User: An arginine on a loop of the toxin HicA, from the Terrabacteria group, meets both chains of this antibody Fv. What surrounds it?

Target: MDNTLAKIRRNPRNVRFDDLRQVCDRYFGHPRQRGSHLFYRTPWQGEPLVNIQRIKGMAKPYQVRQVLKAIDKLVEELR

Starting design: VH: QVQLVQSGAEVKKPGSSVKVSCKASGGTFLLYNIHWVRQAPGQGLEWIGRIVPLSGVTNYNQKFKGRATITADKSTSTAYMELSSLRSEDTAVYYCARAEEPGSDYFGYWGQGTLVTVSS VL: QIQLTQSPSSLSASVGDRVTITCSASSSVDWMYWYQQKPGKAPKAWIYYTDKLASGVPSRFSGSGSGTDYTLTISSLQPEDFATYYCQQDEDYVVTFGGGTKVEIK

Modelled complex:
């Protein structure tokens, strides 16, 4: 478990975009750009989505919650 | 060491169907999309379709829509491709393939190929 | 479906030559993938995500491009590089391949 993910889990409402991107890159690979958003493919259809955007250096709390749900789902399926 | 092992060669008559299997080992089956790609003798690569095993969702090359059916069996970690209404033009080597990353659609691992010959 | 046009369809070159293969997409894609195939064998992943060499691929190979225009380059052609090379895109959950480029050594 990396330290950046642990930091995000401890305070998911106050997350730097670069930290969230680092974690998304690690778990979901290479993003695709759609306007101001970076999208990451998941091995399922629909939610949770891995869709992030930078707002004044920070990540949106809703998007952080979706990423954390996606990571939890991915890890559970790998067990 | 991911392996994709396919069923053996088949000889079929026009109008019949063929079902090729692809057994995956060495990884988590549900997280990796399984694709089917064929190659007629002397020709290029042609994508048939894919399945997302976790959800069962499929996508097909429009050329094969209506004739190709891709399924997955979680309990045996096996994907299948069935092609119906066979014609001589369907003679090809059929490959299954998957990516190295979960949910991705590039082909880091390939099965050994299954020759399907359609002749009268 | 996004169409991929490879050019040339075949080429013949000498050992040591620089070889460039192009792949043009009918609309923009984020990533291009390349495969090497030798006769009688399954394709092998060669370049993924436009410019990342697959494991074991010699450094004389490189990939580049963005949007609709992508290339595979061999800086100094070797006898073992004769093969057919295919480009592939995966935009919108639909895969297409280029028609292939057969590389022959003179």
């Amino acid at each position: 478990m990396d330290n950046t993910l642990a930091k995000i889990r401890r305070n998911p409402r106050n997350v730097r975009f670069d930290d969230l991107r680092q974690v998304c890159d690690r778990y979901f690979g290479h993003p695709r750009q759609r306007g101001s958003h970076l999208f990451y493919r998941t091995p399922w259809q629909g939610e949770p989505l891995v869709n992030i955007q930078r707002i004044k250096g920070m990540a949106k709390p809703y998007q952080v919650r979706q990423v954390l749900k996606a990571i939890d789902k991915l890890v559970e399926e790998l067990r | 060491q991911v392996q994709l092992v396919q069923s053996g060669a088949e000889v079929k008559k026009p109008g019949s169907s063929v079902k090729v299997s692809c057994k995956a080992s060495g990884g988590t089956f549900l997280l990796y999309n399984i694709h089917w790609v064929r190659q007629a003798p002397g020709q290029g690569l042609e994508w048939i379709g894919r399945i997302v095993p976790l959800s069962g969702v499929t996508n097909y090359n429009q050329k094969f829509k209506g004739r190709a059916t891709i399924t997955a069996d979680k309990s045996t970690s096996t994907a299948y491709m069935e092609l119906s209404s066979l014609r001589s033009e369907d003679t090809a080597v059929y490959y299954c393939a998957r990516a190295e990353e979960p949910g991705s659609d590039y082909f880091g691992y390939w099965g050994q190929g299954t020759l399907v010959t359609v002749s009268s | 479906q996004i169409q991929l046009t490879q050019s040339p369809s075949s080429l013949s070159a000498s050992v040591g030559d620089r070889v460039t293969i192009t792949c043009s997409a009918s609309s923009s894609v984020d990533w291009m993938y390349w495969y090497q195939q030798k006769p009688g064998k399954a394709p092998k992943a060669w370049i993924y995500y436009t410019d990342k060499l697959a494991s074991g691929v010699p450094s004389r190979f490189s990939g580049s491009g963005s949007g609709t225009d992508y290339t595979l380059t061999i800086s100094s052609l070797q006898p073992e590089d004769f093969a057919t090379y295919y480009c592939q895109q995966d935009e919108d959950y639909v895969v297409t391949f280029g028609g292939g480029t057969k590389v022959e050594i003179k």

Reply: All structures and effects here are computed, and none is experimentally confirmed. H: and L: mark the heavy and light chains, unprefixed residues belong to HicA, and numbering is sequential along each chain.

That arginine, R41, forms salt bridges with H:D105 and L:D90 and rests against L:Y93. Nearby, R32 and R34 face light-chain acids. The heavy chain covers the P43, W44 and Q45 loop and the helical residues L74, E77 and L78.

User: The first round combines H:V52→L/H:S55→I/H:G103→D/H:D105→K. What happens?

Reply: Predicted affinity decreases sharply, so the starting sequence remains the working design. Originally H:V52, H:S55 and H:G103 only graze the target, while H:D105 pairs with R41. The variant has no reliable pose. Lysine facing arginine is a plausible cause, but no single mutation can be blamed.

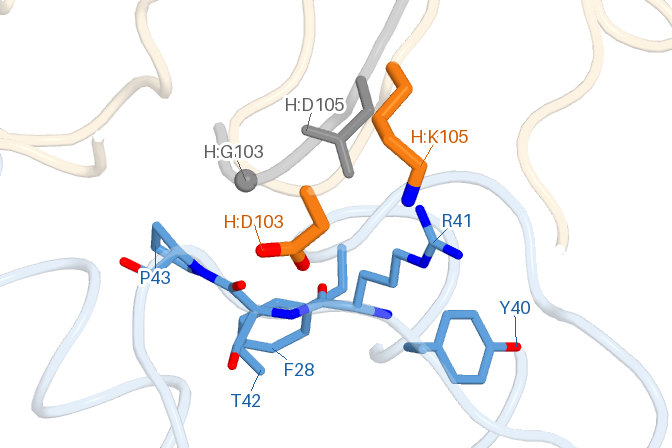
H:G103→D/H:D105→K overlaid on the earlier pose near R41 and P43, with old side chains gray, new ones orange and target residues blue. Throughout, dashed lines are the polar contacts of just the one model drawn; the text follows the consensus of the predictions, so the two can differ.

User: What about H:S55→T/H:G103→W?

Reply: The modelled interface improves, and both mutations enter the working design. H:S55 only brushes Q45, whereas threonine hydrogen-bonds to the P43 backbone and lies against P43 and W44. In CDR-H3, tryptophan reaches far beyond glycine, covering F28, P43 and L74 and bonding to the Y27 backbone.

H:V52 and H:L54 also settle onto P43, while H:L31 loses P43, L74 and E77. Enclosing the nonpolar proline ring probably helps, though the two mutations' shares are unknown.

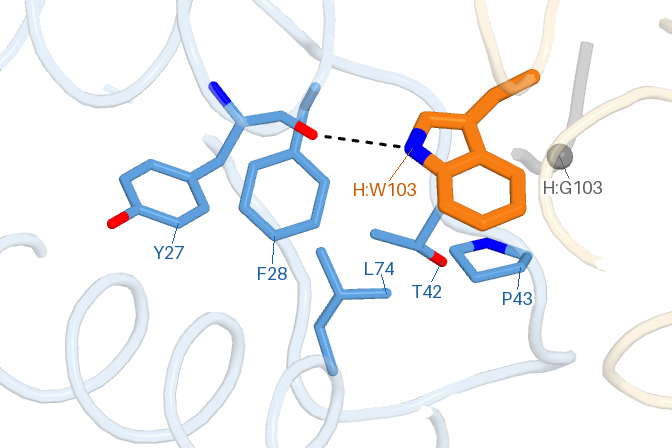
H:G103→W with Y27, F28, P43 and L74.

User: How does L:W31→Y fare?

Reply: It is predicted to be neutral, and tryptophan stays. In the working design, this CDR-L1 residue only skims H30, P31 and R32. Tyrosine leans on R32, so either aromatic ring seems adequate here.

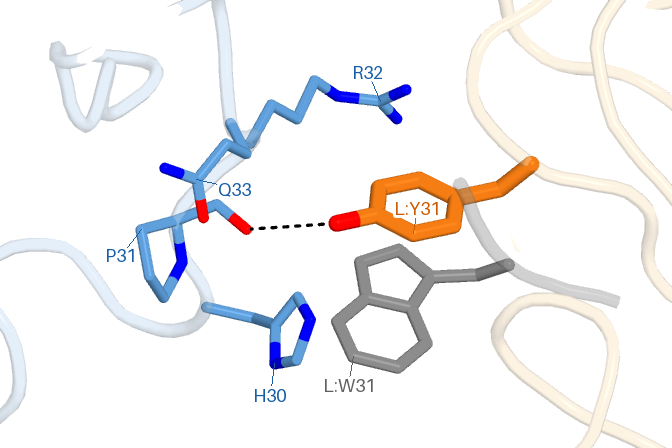
L:W31→Y beside H30, P31, R32 and Q33.

User: And L:D90→Q?

Reply: Computed binding goes down. This CDR-L3 aspartate makes a salt bridge with R32 and a backbone hydrogen bond with R41. Glutamine keeps the hydrogen bond and rests against R41, but its neutral amide cannot replace the salt bridge. The charge appears to matter.

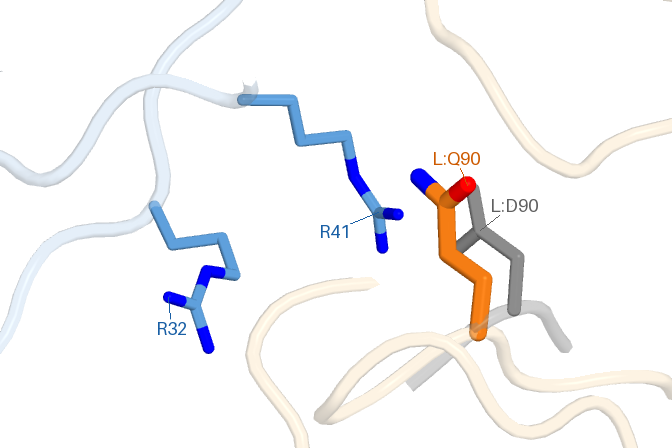
L:D90→Q with R32 and R41.

User: What does H:E101→L do?

Reply: The calculation disfavors it. The CDR-H3 glutamate has only slight contact with H30, and leucine finds no stable partner. The contacts explain little, although a polar group may suit the histidine's surroundings better than a hydrocarbon.

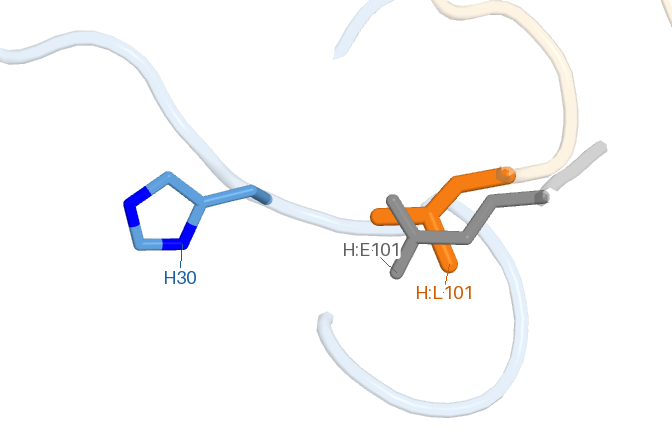
H:E101→L near H30.

User: Suppose the round is H:E101→L/L:Y93→Q?

Reply: Predicted affinity decreases relative to the working design. Leucine again has no partner, and glutamine scarcely reaches R41, where the tyrosine ring had lain against it. L:D30 gains a salt bridge and L:D90 a backbone hydrogen bond, both with R32, without making up the loss. Since H:E101→L is disfavored alone, the cost of removing the tyrosine is uncertain.

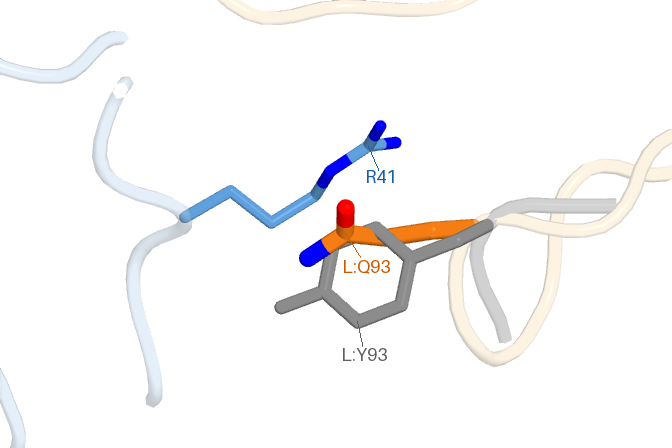
L:Y93→Q beside R41.

User: What follows from L:Y49→N/L:D92→Y?

Reply: The modelled interface deteriorates. L:Y49 in CDR-L2 both rests on H30 and hydrogen-bonds to it, and the shorter asparagine does neither. L:D92 lightly contacts R34 and R41, while its replacement engages nothing consistently.

The heavy chain's contacts shift too. H:N59 gains a hydrogen bond to Q45, and H:W103 picks up R41 and T42 but loses its Y27 bond. H:L31 leaves L78, and H:T55 leaves W44. Releasing H30 may contribute, but this round does not isolate it.

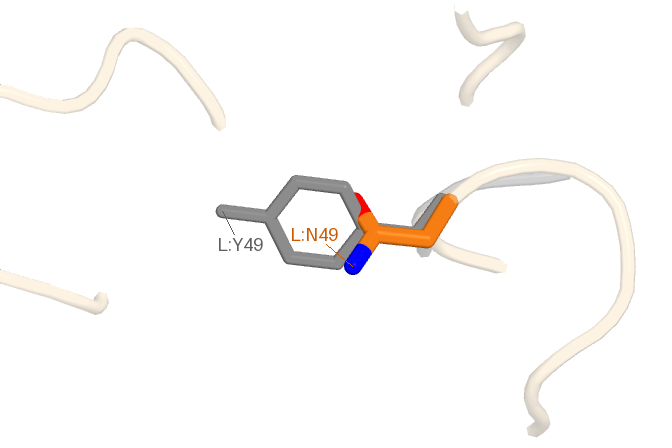
L:Y49→N with the old binder overlaid on the new pose and no target residue near enough to draw.

User: How about H:W103→N?

Reply: Computed binding is about unchanged, so tryptophan is retained. Asparagine trades the Y27 backbone bond for one to the F28 backbone and sits against R41, T42 and P43. L:D30 also gains a salt bridge with R32. A small side chain that bonds to the backbone can apparently stand in for the large ring.

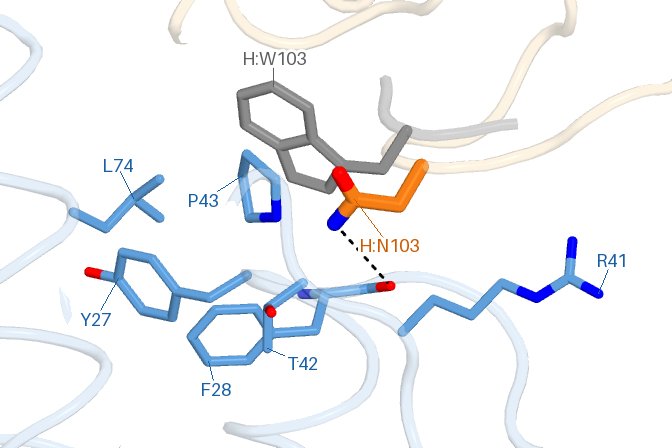
H:W103→N among Y27, F28, R41, P43 and L74.

User: What is the result of H:L31→Y/H:E101→I?

Reply: The pair is predicted to be deleterious. In CDR-H1, tyrosine contacts L78 just as leucine does, adding no new partner. Isoleucine loses the glutamate's faint contact with H30. That echoes H:E101→L, although either mutation could be responsible.

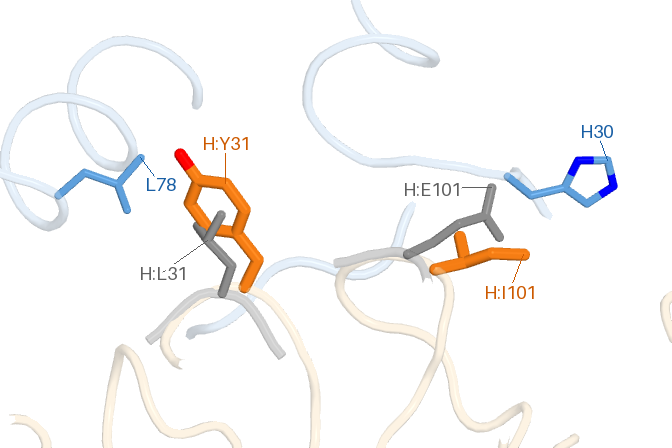
H:L31→Y/H:E101→I with H30 and L78.

User: And H:W103→V?

Reply: Predicted affinity goes down. Valine touches R41, T42 and P43, as asparagine does, and H:L31 regains L74. However, the tryptophan's contacts with F28 and L74 are gone, and valine's side chain cannot hydrogen-bond. This suggests that a small residue here needs a polar link to the backbone.

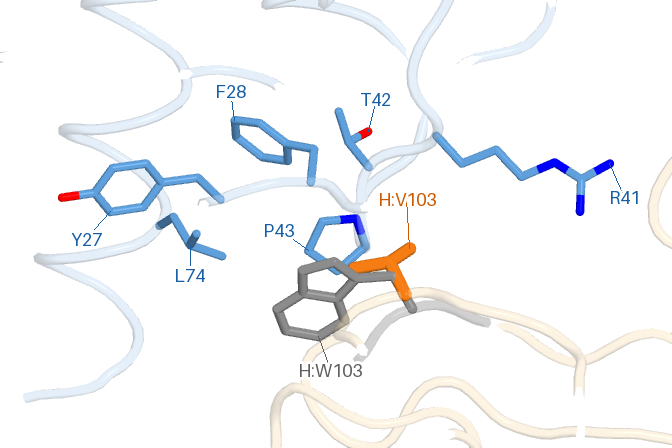
H:W103→V among Y27, F28, R41, P43 and L74.

User: What happens with H:L54→R/L:D90→Q?

Reply: Computed binding falls steeply, and the variant cannot be placed with confidence. In the working design, H:L54 lies against P43 and E77, and L:D90 pairs with R32. The drop exceeds that of L:D90→Q alone, implicating the arginine at least in this combination. A long, charged side chain may fit this largely nonpolar patch poorly, despite the nearby E77.

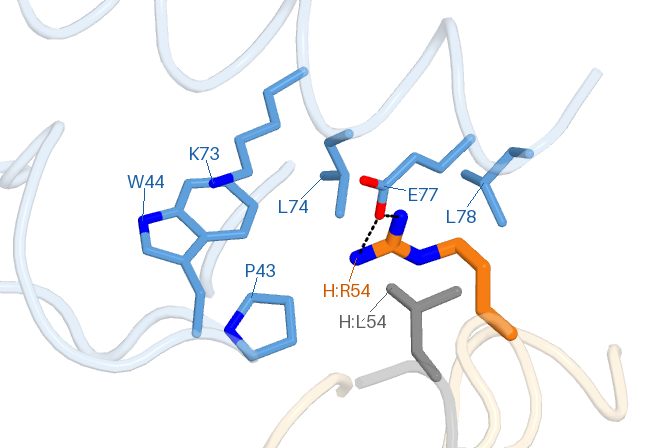
H:L54→R with P43, W44, K73, L74, E77 and L78.

User: How does H:T55→S/H:V57→G/H:W103→N/L:W31→Y compare?

Reply: It is disfavored by the calculation. Serine loses threonine's backbone bond to P43 and its contact with W44, and glycine gives up valine's contact with Q45. H:N103 now bonds to the R41 backbone and touches F28, T42 and P43, while L:Y31 lies against H30 and R32. H:L54 gains L74, but L:E91 loses its salt bridges with R32 and R34.

The asparagine and tyrosine are each neutral alone, so suspicion falls on the two CDR-H2 mutations, though the effects need not be additive.

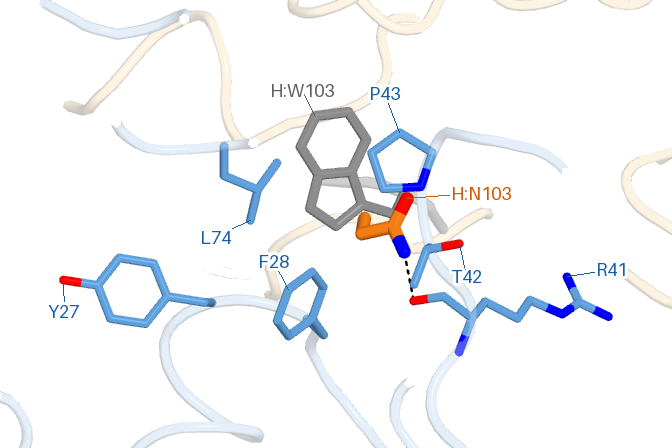
H:W103→N with F28, R41, T42 and P43.

User: What about H:V52→F?

Reply: The modelled interface deteriorates severely, leaving no dependable pose. Valine sits directly against P43, and a phenyl ring probably overcrowds that spot. The first round also enlarges this residue and fares similarly, albeit alongside other mutations.

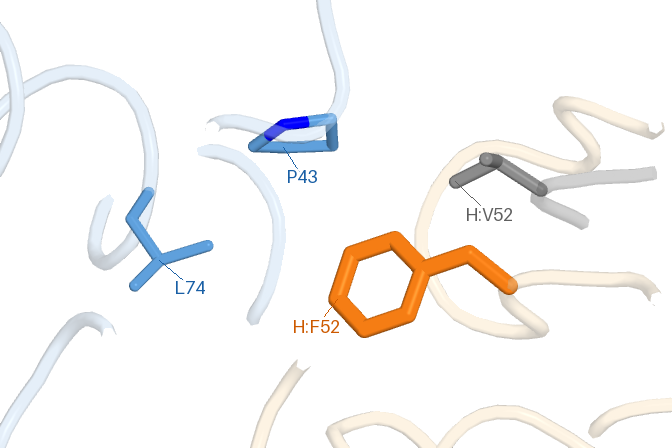
H:V52→F near P43 and L74.

User: What does L:D30→S do?

Reply: Predicted affinity increases, and serine joins the working design. Aspartate rests against R32, whereas serine hardly reaches it. The gains appear nearby, where L:W31 settles onto P31 and L:D90 adds a backbone hydrogen bond with R32. The smaller residue may let its neighbors seat better.

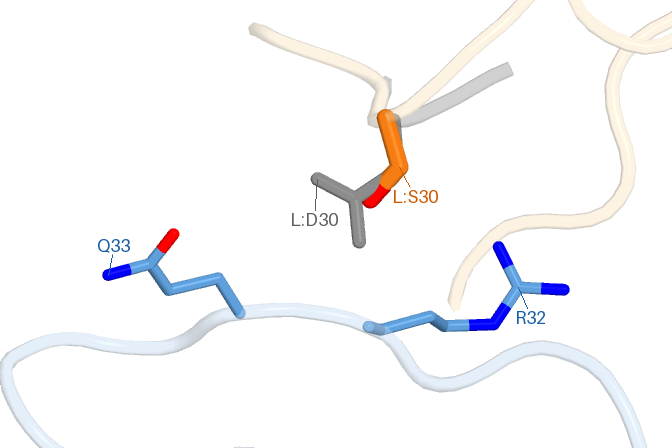
L:D30→S beside R32 and Q33.

User: And H:W103→I on that background?

Reply: This mutation is predicted to be deleterious. Like valine, isoleucine contacts R41, T42 and P43 while giving up F28, L74 and the Y27 backbone bond. Hydrophobicity alone seems insufficient at this position.

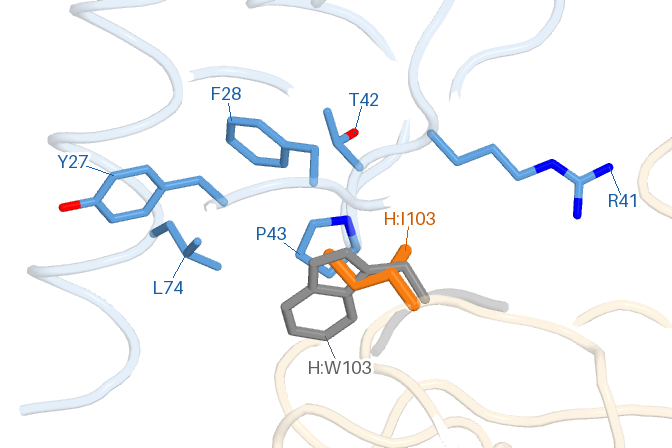
H:W103→I among Y27, F28, R41, P43 and L74.

User: What comes of H:I34→F/H:E100→G/L:S30→Y/L:W31→Y?

Reply: Computed binding goes up, and all four are kept. L:Y30 reaches further than serine, lying along R32 and Q33 and hydrogen-bonding to the Q33 backbone. L:Y31 keeps R32 and exchanges tryptophan's packing against H30 and P31 for a bond to the P31 backbone. H:E101 gains a hydrogen bond to H30, while L:D90 loses its backbone bond with R32.

Neither mutated heavy-chain position has a lasting target contact before or after. The tyrosines offer the most visible explanation, but indirect effects on loop shape remain possible.

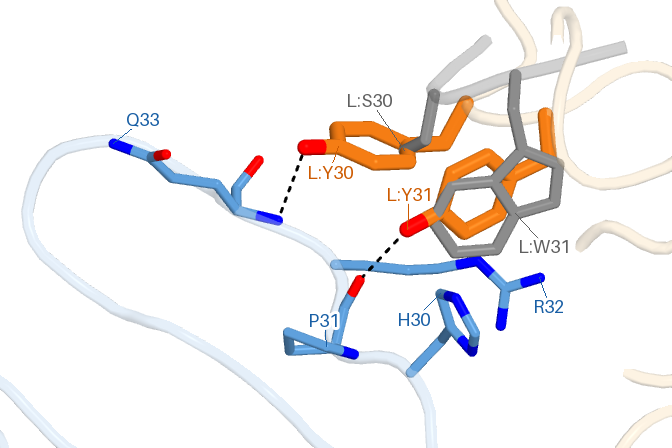
L:S30→Y/L:W31→Y with H30, P31, R32 and Q33.

User: Which design comes out best overall?

Reply: The calculation favors this one, by a large margin over the start: VH: QVQLVQSGAEVKKPGSSVKVSCKASGGTFLLYNFHWVRQAPGQGLEWIGRIVPLTGVTNYNQKFKGRATITADKSTSTAYMELSSLRSEDTAVYYCARAGEPWSDYFGYWGQGTLVTVSS VL: QIQLTQSPSSLSASVGDRVTITCSASSSVYYMYWYQQKPGKAPKAWIYYTDKLASGVPSRFSGSGSGTDYTLTISSLQPEDFATYYCQQDEDYVVTFGGGTKVEIK

It carries H:I34→F/H:S55→T/H:E100→G/H:G103→W/L:D30→Y/L:W31→Y, and its interface is predicted with confidence.

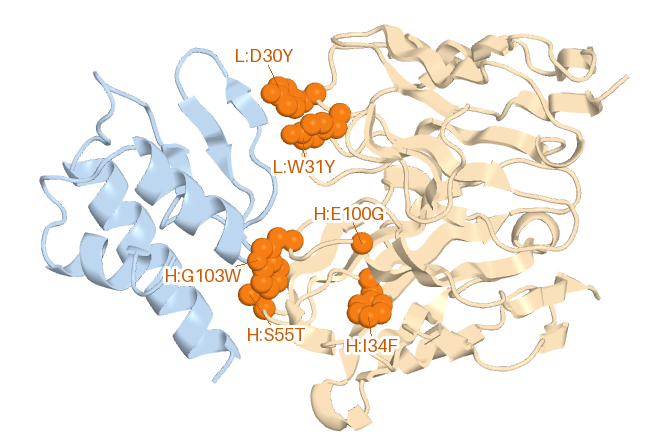
The whole final complex, with the target pale blue, the binder pale orange and side chains that differ from the start as orange spheres.

User: So what does this target want from a binder?

Reply: Around P43, the predictions favor a snug enclosure of compact H:V52, nonpolar H:L54 and backbone-bonding H:T55, with H:V57 against Q45. At H:103, they favor a side chain able to hydrogen-bond to the target backbone, either tryptophan or, about equally, asparagine.

Around R32 and R41, the favored design pairs acids at L:D90 and H:D105 with tyrosines at L:30, L:31 and L:93. H30 takes hydrogen bonding from H:E101 and ring contact from L:Y49. Several of these preferences rest only on combined mutations. An acid is not preferred beside every arginine, since serine outperforms aspartate at L:30.

The predictions argue against bulk at H:52, branched aliphatic residues at H:101 or H:103, and removing the charge at L:90. More tentatively, they disfavor positive charge at H:54 or H:105 and shortening H:T55, H:V57 or L:Y49.